Side-chain changes in a minibinder against a DUF7716 protein

The target was a DUF7716 domain-containing protein from Gammaproteobacteria, possibly just one domain of it. Its binding site combined aromatic side chains from strands, helices and loops with a scattering of acidic ones. A 94-residue minibinder faced it with helices 1 and 3. All structures and effects on binding described here came from computer prediction, not from experiments.

Target sequence: MKGVLKEIIDQIESLEWDHFLYVARGELTLDSPVAVIEDDGVSETFEGMPYFLSVQDVQSIAENLHAQINNPGPSLILEAIKHYHANDAFIQVQG

Starting binder sequence: MTPRERRRALLRAMIAALRAGDDAGVVDALENAVAILLADPDLSVADLAFLEGNYRYAVKRLREKHPGNLESPNFQRNVARAERLNRLIQRAKQ

This is the structural model for those sequences.
């Protein structure tokens, strides 16, 4: 599956658990190109896009955020994803 | 190796066992992830969430693979192994 981050964020729960996200280099926005593909275990890029996170990671991030905020929007989910990627930790949005 | 790279490698091992249809191998992958991550003095909340996710996916996929075999001794042994590993994960969260 290929598209932009917003499309992936809108369907996080339906993504295949055993797939991996490859995202365009640069500042991440809801319009950033992304591929969600089955990974062979060795590829560091897909169509020039570096490996980013697994579907399991993104689903865990969304689950954690939904426990903190009722019905978070796509921009906040993106911020949670960026926070996790940079810090290896879940974002805290209240406190 | 970063914590994210380590989790990616552990996840790939479970995926490989799932694709091979190796039920015991799925639980072996979970056991290895538990052993490696719980022994690390820098165990993180992200590591614990990863282990919980792997436990849930392992049990879900074992049940889906053989819905008519829920009473089989092999299935029950594999689920019981996974449940023991989850108790270790939950204990580590406290």
């Amino acid at each position: 599956m290929k598209g932009v981050l917003k499309e992936i964020i809108d369907q996080i729960e339906s993504l295949e658990w055993d797939h991996f996200l490859y995202v365009a280099r640069g500042e991440l926005t809801l319009d950033s190109p992304v591929a969600v593909i089955e990974d062979d275990g060795v590829s560091e890029t897909f169509e020039g896009m570096p490996y980013f996170l697994s579907v399991q990671d993104v689903q865990s991030i969304a689950e954690n955020l939904h426990a903190q905020i009722n019905n978070p929007g796509p921009s906040l989910i993106l911020e949670a994803i960026k926070h996790y990627h940079a810090n290896d930790a879940f974002i805290q949005v209240q406190g | 190796m970063t914590p994210r790279e380590r989790r990616r490698a552990l996840l790939r091992a479970m995926i490989a066992a799932l694709r091979a249809g190796d039920d015991a191998g799925v639980v072996d992958a979970l056991e290895n992830a538990v052993a490696i991550l719980l022994a690390d003095p820098d165990l993180s909340v992200a590591d614990l969430a990863f282990l919980e996710g792997n436990y849930r996916y392992a049990v879900k996929r074992l049940r889906e693979k053989h819905p008519g075999n829920l009473e089989s001794p092999n299935f029950q042994r594999n689920v019981a192994r996974a449940e023991r590993l989850n108790r270790l994960i939950q204990r580590a969260k406290q």

Each mutant carried one change to the running best, initially the starting binder, and was compared with it.

With R8E, predicted affinity for the target stayed put. On helix 1, the binder's Arg8 had formed salt bridges with target Asp39 and Glu44, hydrogen-bonded to Tyr22 and the Ser43 backbone, and rested against Phe20 and Tyr51. Glutamate touched and hydrogen-bonded to Tyr51, though it sat near the target's like-charged Asp57. The new bond may have offset some losses. The change was not kept.

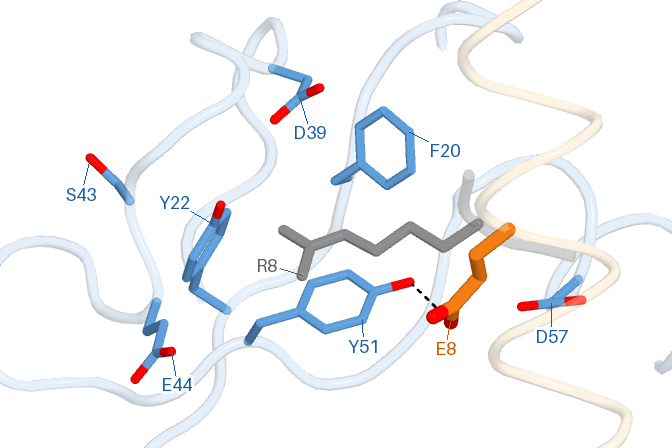
R8E with target Phe20, Tyr22, Asp39, Glu44, Tyr51 and Asp57, showing the old side chain in gray, the new in orange and target residues in blue. Dashes in these pictures mark polar contacts in a single prediction; the text follows the consensus of the predictions, so the two can differ.

When Y57M was introduced, modelled binding stayed about the same. The binder's Tyr57, on helix 3, had leaned on target Trp17, and methionine did likewise, suggesting that this contact did not require an aromatic ring. The running best was unchanged.

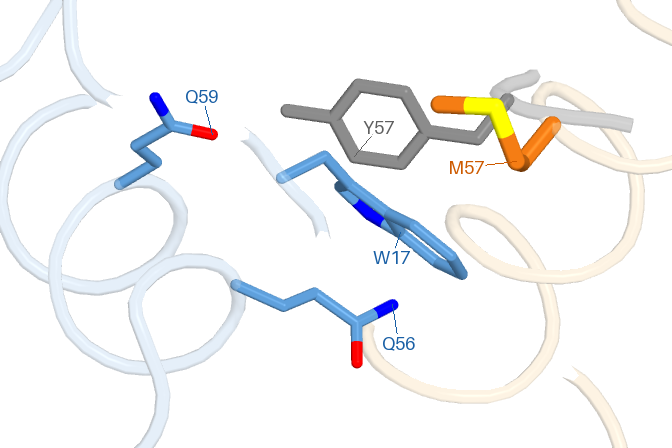
Y57M beside target Trp17, Gln56 and Gln59.

Applying R7E weakened the predicted association. Arg7, on binder helix 1, had made a salt bridge with target Asp88 and a hydrogen bond to Tyr84. Glutamate still bonded to Tyr84, but lost the bridge and lay close to target Asp57. Trading attraction for repulsion probably explained the decline, and arginine stayed.

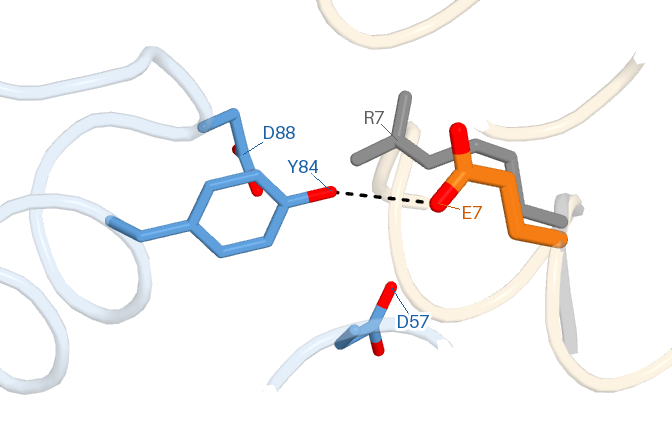
R7E with target Asp57, Tyr84 and Asp88.

With G53Q engineered in, the binder was expected to be an essentially unchanged partner. Gly53 on its helix 3 had only grazed target Gln56. Glutamine lay against that residue and reached target Glu63 with a hydrogen bond. The cost of ordering and desolvating a flexible polar side chain may have cancelled the gain, and glycine was retained.

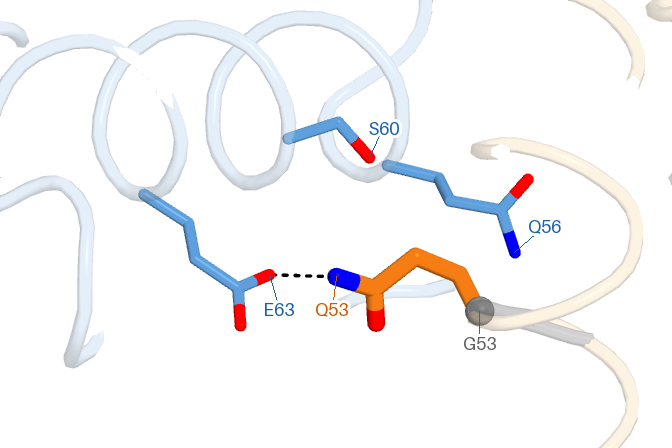
G53Q near target Gln56, Ser60 and Glu63.

In the case of R7Y, predicted affinity fell sharply, and the change was dropped. The mutant could not be placed reliably on the target, so its contacts were unknown. Tyrosine lacks the charge that binder Arg7 paired with target Asp88, a plausible reason for the loss.

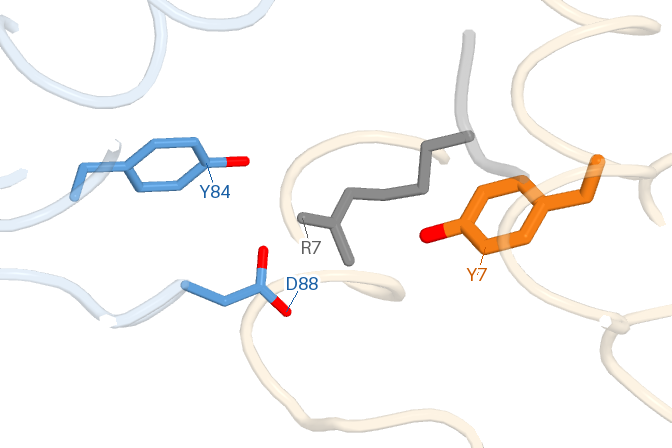
R7Y laid onto the earlier design's pose, with target Tyr84 and Asp88.

Introducing R8V weakened computed binding. Valine preserved the packing of binder Arg8 against target Phe20 and Tyr51, but none of its hydrogen bonds or salt bridges. Since glutamate had been tolerated, the position seemed to need reach and a polar tip more than a positive charge. Arginine remained.

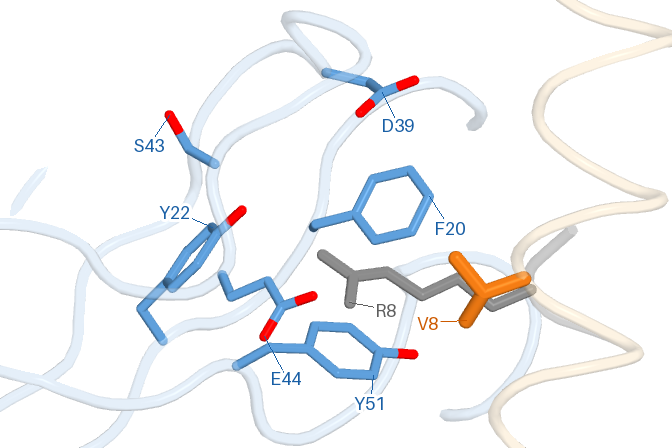
R8V among target Phe20, Tyr22, Asp39, Ser43, Glu44 and Tyr51.

When Y57N was applied, the predicted hold on the target strengthened. Asparagine kept the tyrosine's contact with target Trp17 and added a hydrogen bond to Gln56. Nearby, target Asp18 switched its salt bridge from binder Arg19 to binder Arg61. The short amide's bond, which neither tyrosine nor methionine had made, was a likely source of the gain. This mutant became the running best.

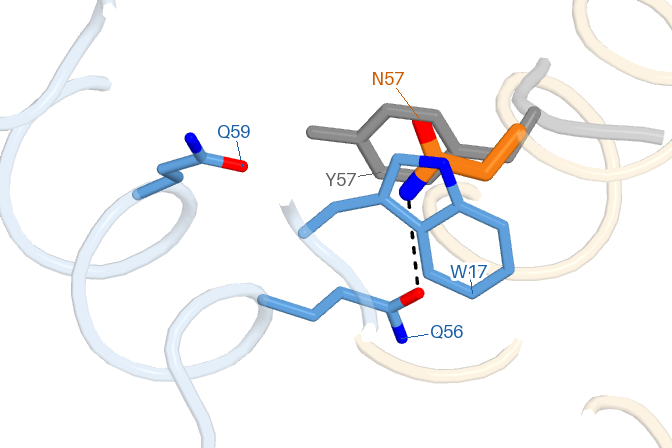
Y57N beside target Trp17, Gln56 and Gln59.

Building in R8A made the binder a looser partner in the prediction. In the running best, Arg8 bonded to target Tyr22 and Glu44 and lay against Tyr51. Alanine retained only the Tyr51 contact. As with valine, a small nonpolar group apparently could not replace the polar interactions, and it was set aside.

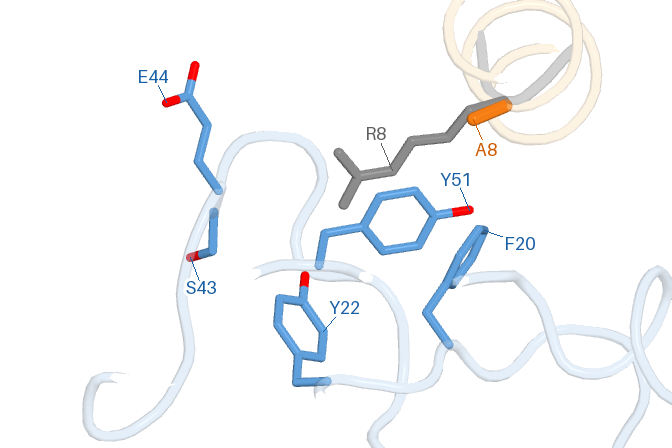
R8A with target Phe20, Tyr22, Ser43, Glu44 and Tyr51.

With R61Y, computed affinity held roughly level. Arg61, on binder helix 3, had touched target Trp17 and paired with Asp18, whereas tyrosine found no lasting contact. That salt bridge therefore seemed to contribute little, as is common when water competes for the charges. The change was not carried forward.

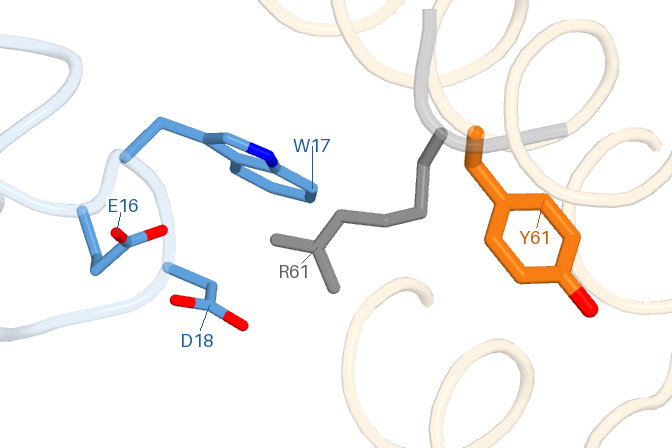
R61Y near target Glu16, Trp17 and Asp18.

When R7Y was introduced on top of Y57N, predicted binding weakened greatly. Again no dependable binding arrangement emerged. Binder Arg7 had still been linked to target Tyr84 and Asp88, and the improvement on helix 3 apparently could not make up for replacing it. Arginine was kept.

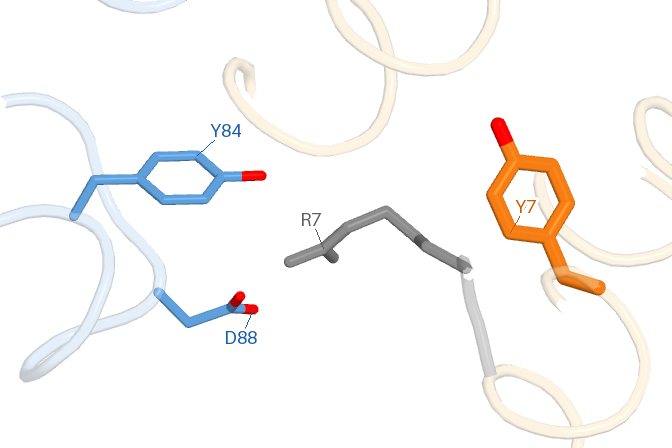
R7Y superimposed on the earlier design's pose, beside target Tyr84 and Asp88.

Once A49L was applied, the modelled association became far weaker. Ala49, on binder helix 3, had sat against target Phe90, and leucine did too. Elsewhere, binder Ala46 lost contact with target Tyr84, and binder Arg8 lost its hydrogen bond to target Tyr22. The larger side chain may have nudged closely fitted surfaces apart, so alanine stayed.

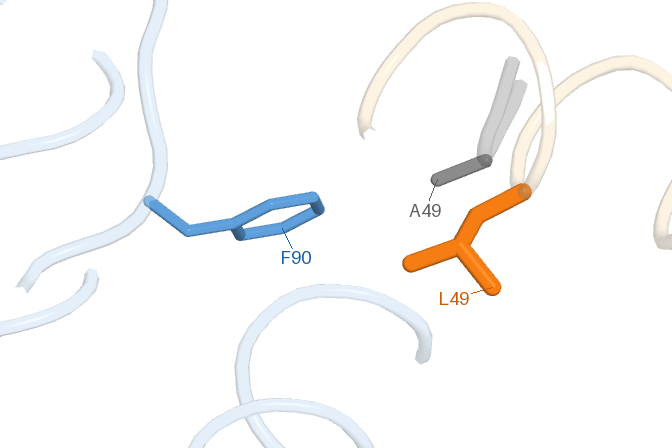
A49L against target Phe90.

Engineering in R61W left the binder a similar partner, as modelled. Tryptophan gave up the contacts of binder Arg61 with target Trp17 and Asp18 and formed no persistent ones of its own. This again suggested a permissive position, and the running best stood.

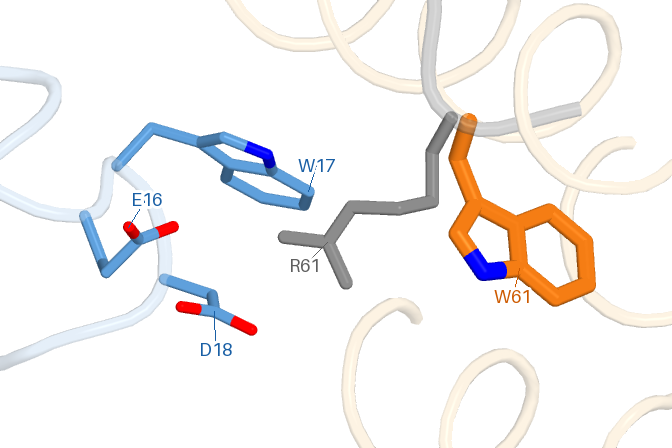
R61W near target Glu16, Trp17 and Asp18.

In the case of S44N, expected affinity hardly moved. Ser44, in a binder loop, only brushed target Asp88, and so did asparagine. Swapping small polar groups at the fringe of the interface presumably gave the target little to distinguish. Serine was retained.

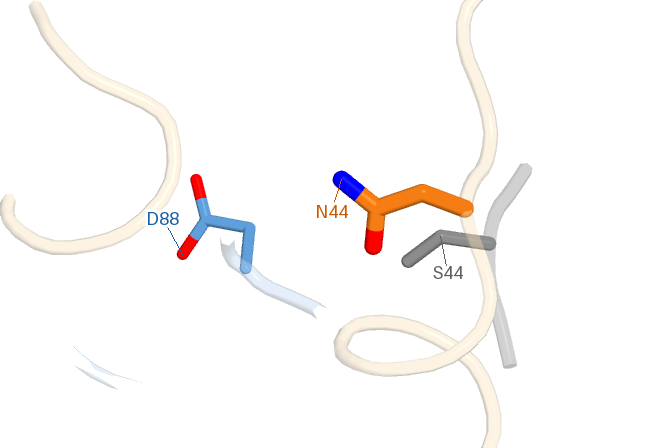
S44N beside target Asp88.

Introducing L11A made predicted binding much weaker. Leu11, on binder helix 1, had nestled among target Trp17, Phe20 and Gln56, while alanine scarcely reached Gln56. Binder Phe50 gained contact with Gln56, but the hydrogen bonds from binder Asn57 to Gln56 and from binder Arg8 to target Tyr22 disappeared. Shortening the leucine probably left a gap against the aromatic patch. The change was discarded.

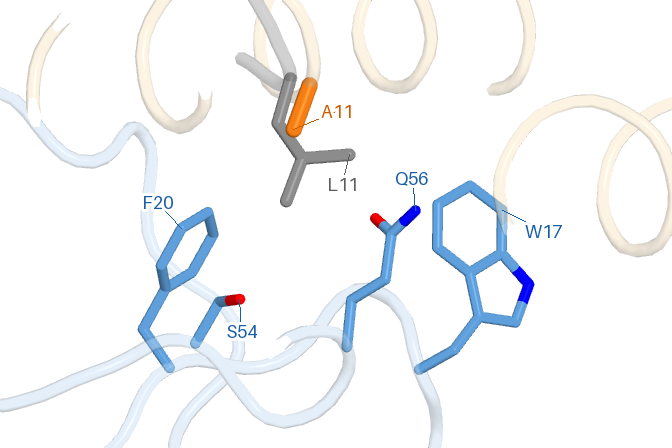
L11A with target Trp17, Phe20, Ser54 and Gln56.

When I15M was applied, the computed hold on the target weakened severely. Ile15, a turn further along binder helix 1, had touched target Trp17, Asp18 and Phe20, and methionine missed Phe20. Binder Met14 also left target Trp17, and binder Asn57 lost its bond to target Gln56. The branched isoleucine likely filled this surface better than a flexible, unbranched chain, and it remained.

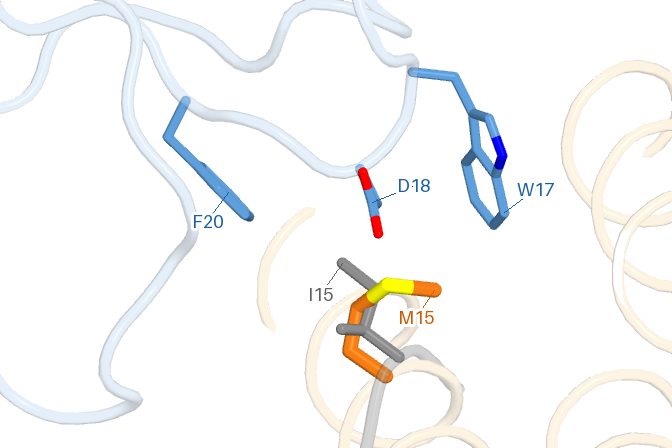
I15M with target Trp17, Asp18 and Phe20.

With A46V engineered in, the binder was predicted to be a tighter partner. Ala46, on its helix 3, had touched only target Tyr84. Valine kept that contact and extended to Ala89 and Phe90, although binder Arg4 lost contact with target Leu53. The added methyl groups probably filled spare room on this hydrophobic patch. The mutant became the running best, carrying both Y57N and A46V.

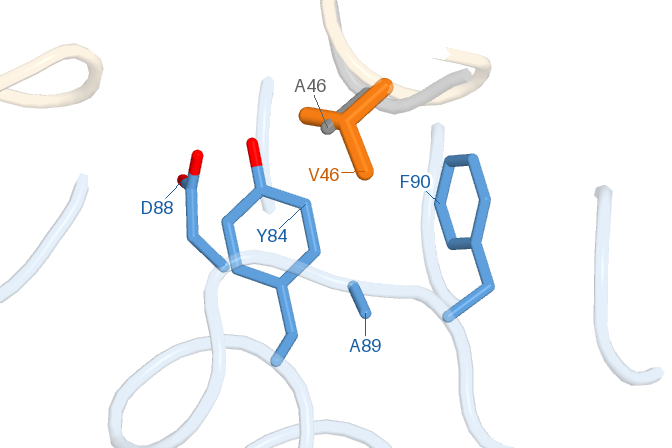
A46V among target Tyr84, Asp88, Ala89 and Phe90.

With L11A on this new background, predicted affinity decreased. Alanine again surrendered the leucine's packing against target Trp17 and Phe20 and only skimmed Gln56, which lost its hydrogen bond from binder Asn57. The penalty was milder than before, for reasons the contacts did not settle. Leucine stayed.

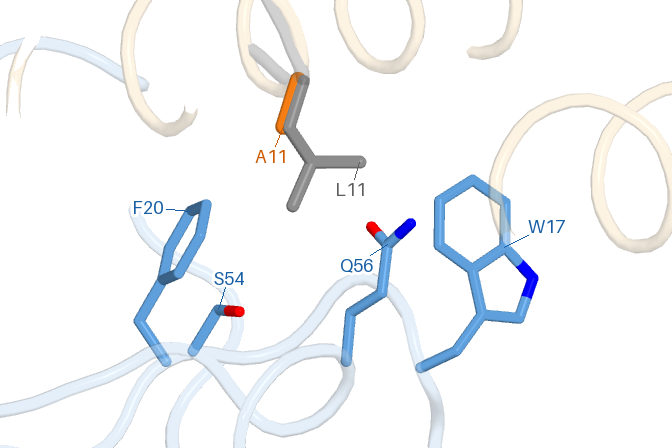
L11A in the Val46 binder, with target Trp17, Phe20, Ser54 and Gln56.

When R61Y was introduced here, modelled binding stayed about the same. Binder Arg61 now formed salt bridges with both target Glu16 and Asp18 while touching Trp17, yet tyrosine did about as well with no stable contact. Even this fuller network seemed dispensable. The running best was unchanged.

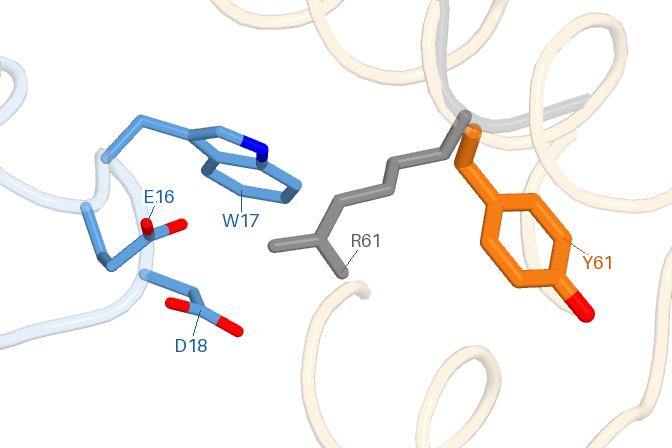
R61Y in the Val46 binder, near target Glu16, Trp17 and Asp18.

Applying N57V weakened the predicted association. Valine matched the contact of binder Asn57 with target Trp17, but could not hydrogen-bond to Gln56. Other contacts shifted too, with binder Phe50 settling against Gln56 and binder Arg61 leaving target Trp17 and Asp18. Because valine and asparagine are similar in size, the missing amide was the likeliest cause, and asparagine was kept.

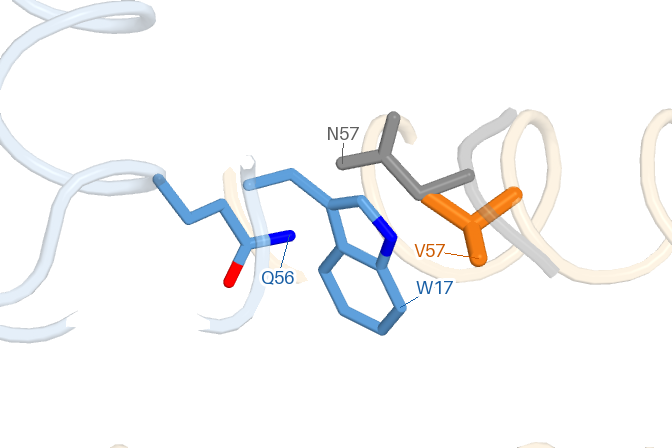
N57V beside target Trp17 and Gln56.

The best design overall carried Y57N and A46V. It was predicted to bind far better than the start, with a confidently modelled interface.

Final binder sequence: MTPRERRRALLRAMIAALRAGDDAGVVDALENAVAILLADPDLSVVDLAFLEGNYRNAVKRLREKHPGNLESPNFQRNVARAERLNRLIQRAKQ

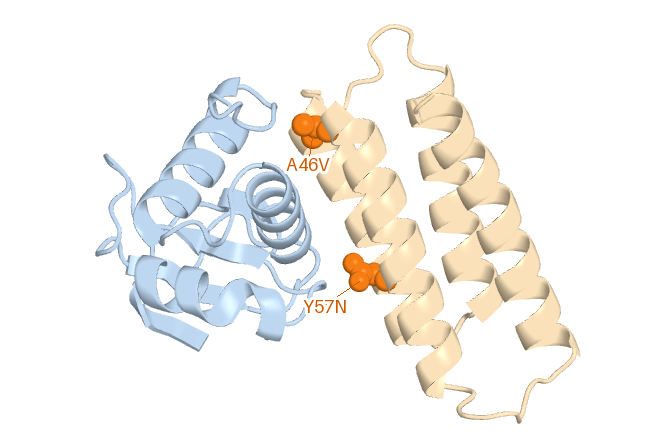
The whole final complex, with the target in pale blue, the binder in pale orange and the side chains from A46V and Y57N as orange spheres.

Taken together, the predictions favored a close fit to two hydrophobic patches on the target. Target Trp17 and Phe20 were best served by binder Leu11 and Ile15, and alanine at 11 or methionine at 15 was costly. Around target Tyr84, Ala89 and Phe90, size mattered position by position: valine beat alanine at binder position 46, whereas alanine far outperformed leucine at 49.

Among the binder's polar residues, the predictions favored arginine at 7, paired with target Asp88, and a short amide at 57 that could touch target Trp17 while bonding to Gln56. Position 8 did best with a longer polar side chain of either charge. They argued against glutamate or tyrosine at 7, small nonpolar residues at 8 and giving up the amide at 57. The changes tried at 44, 53 and 61 made little predicted difference, even where a hydrogen bond appeared or salt bridges vanished.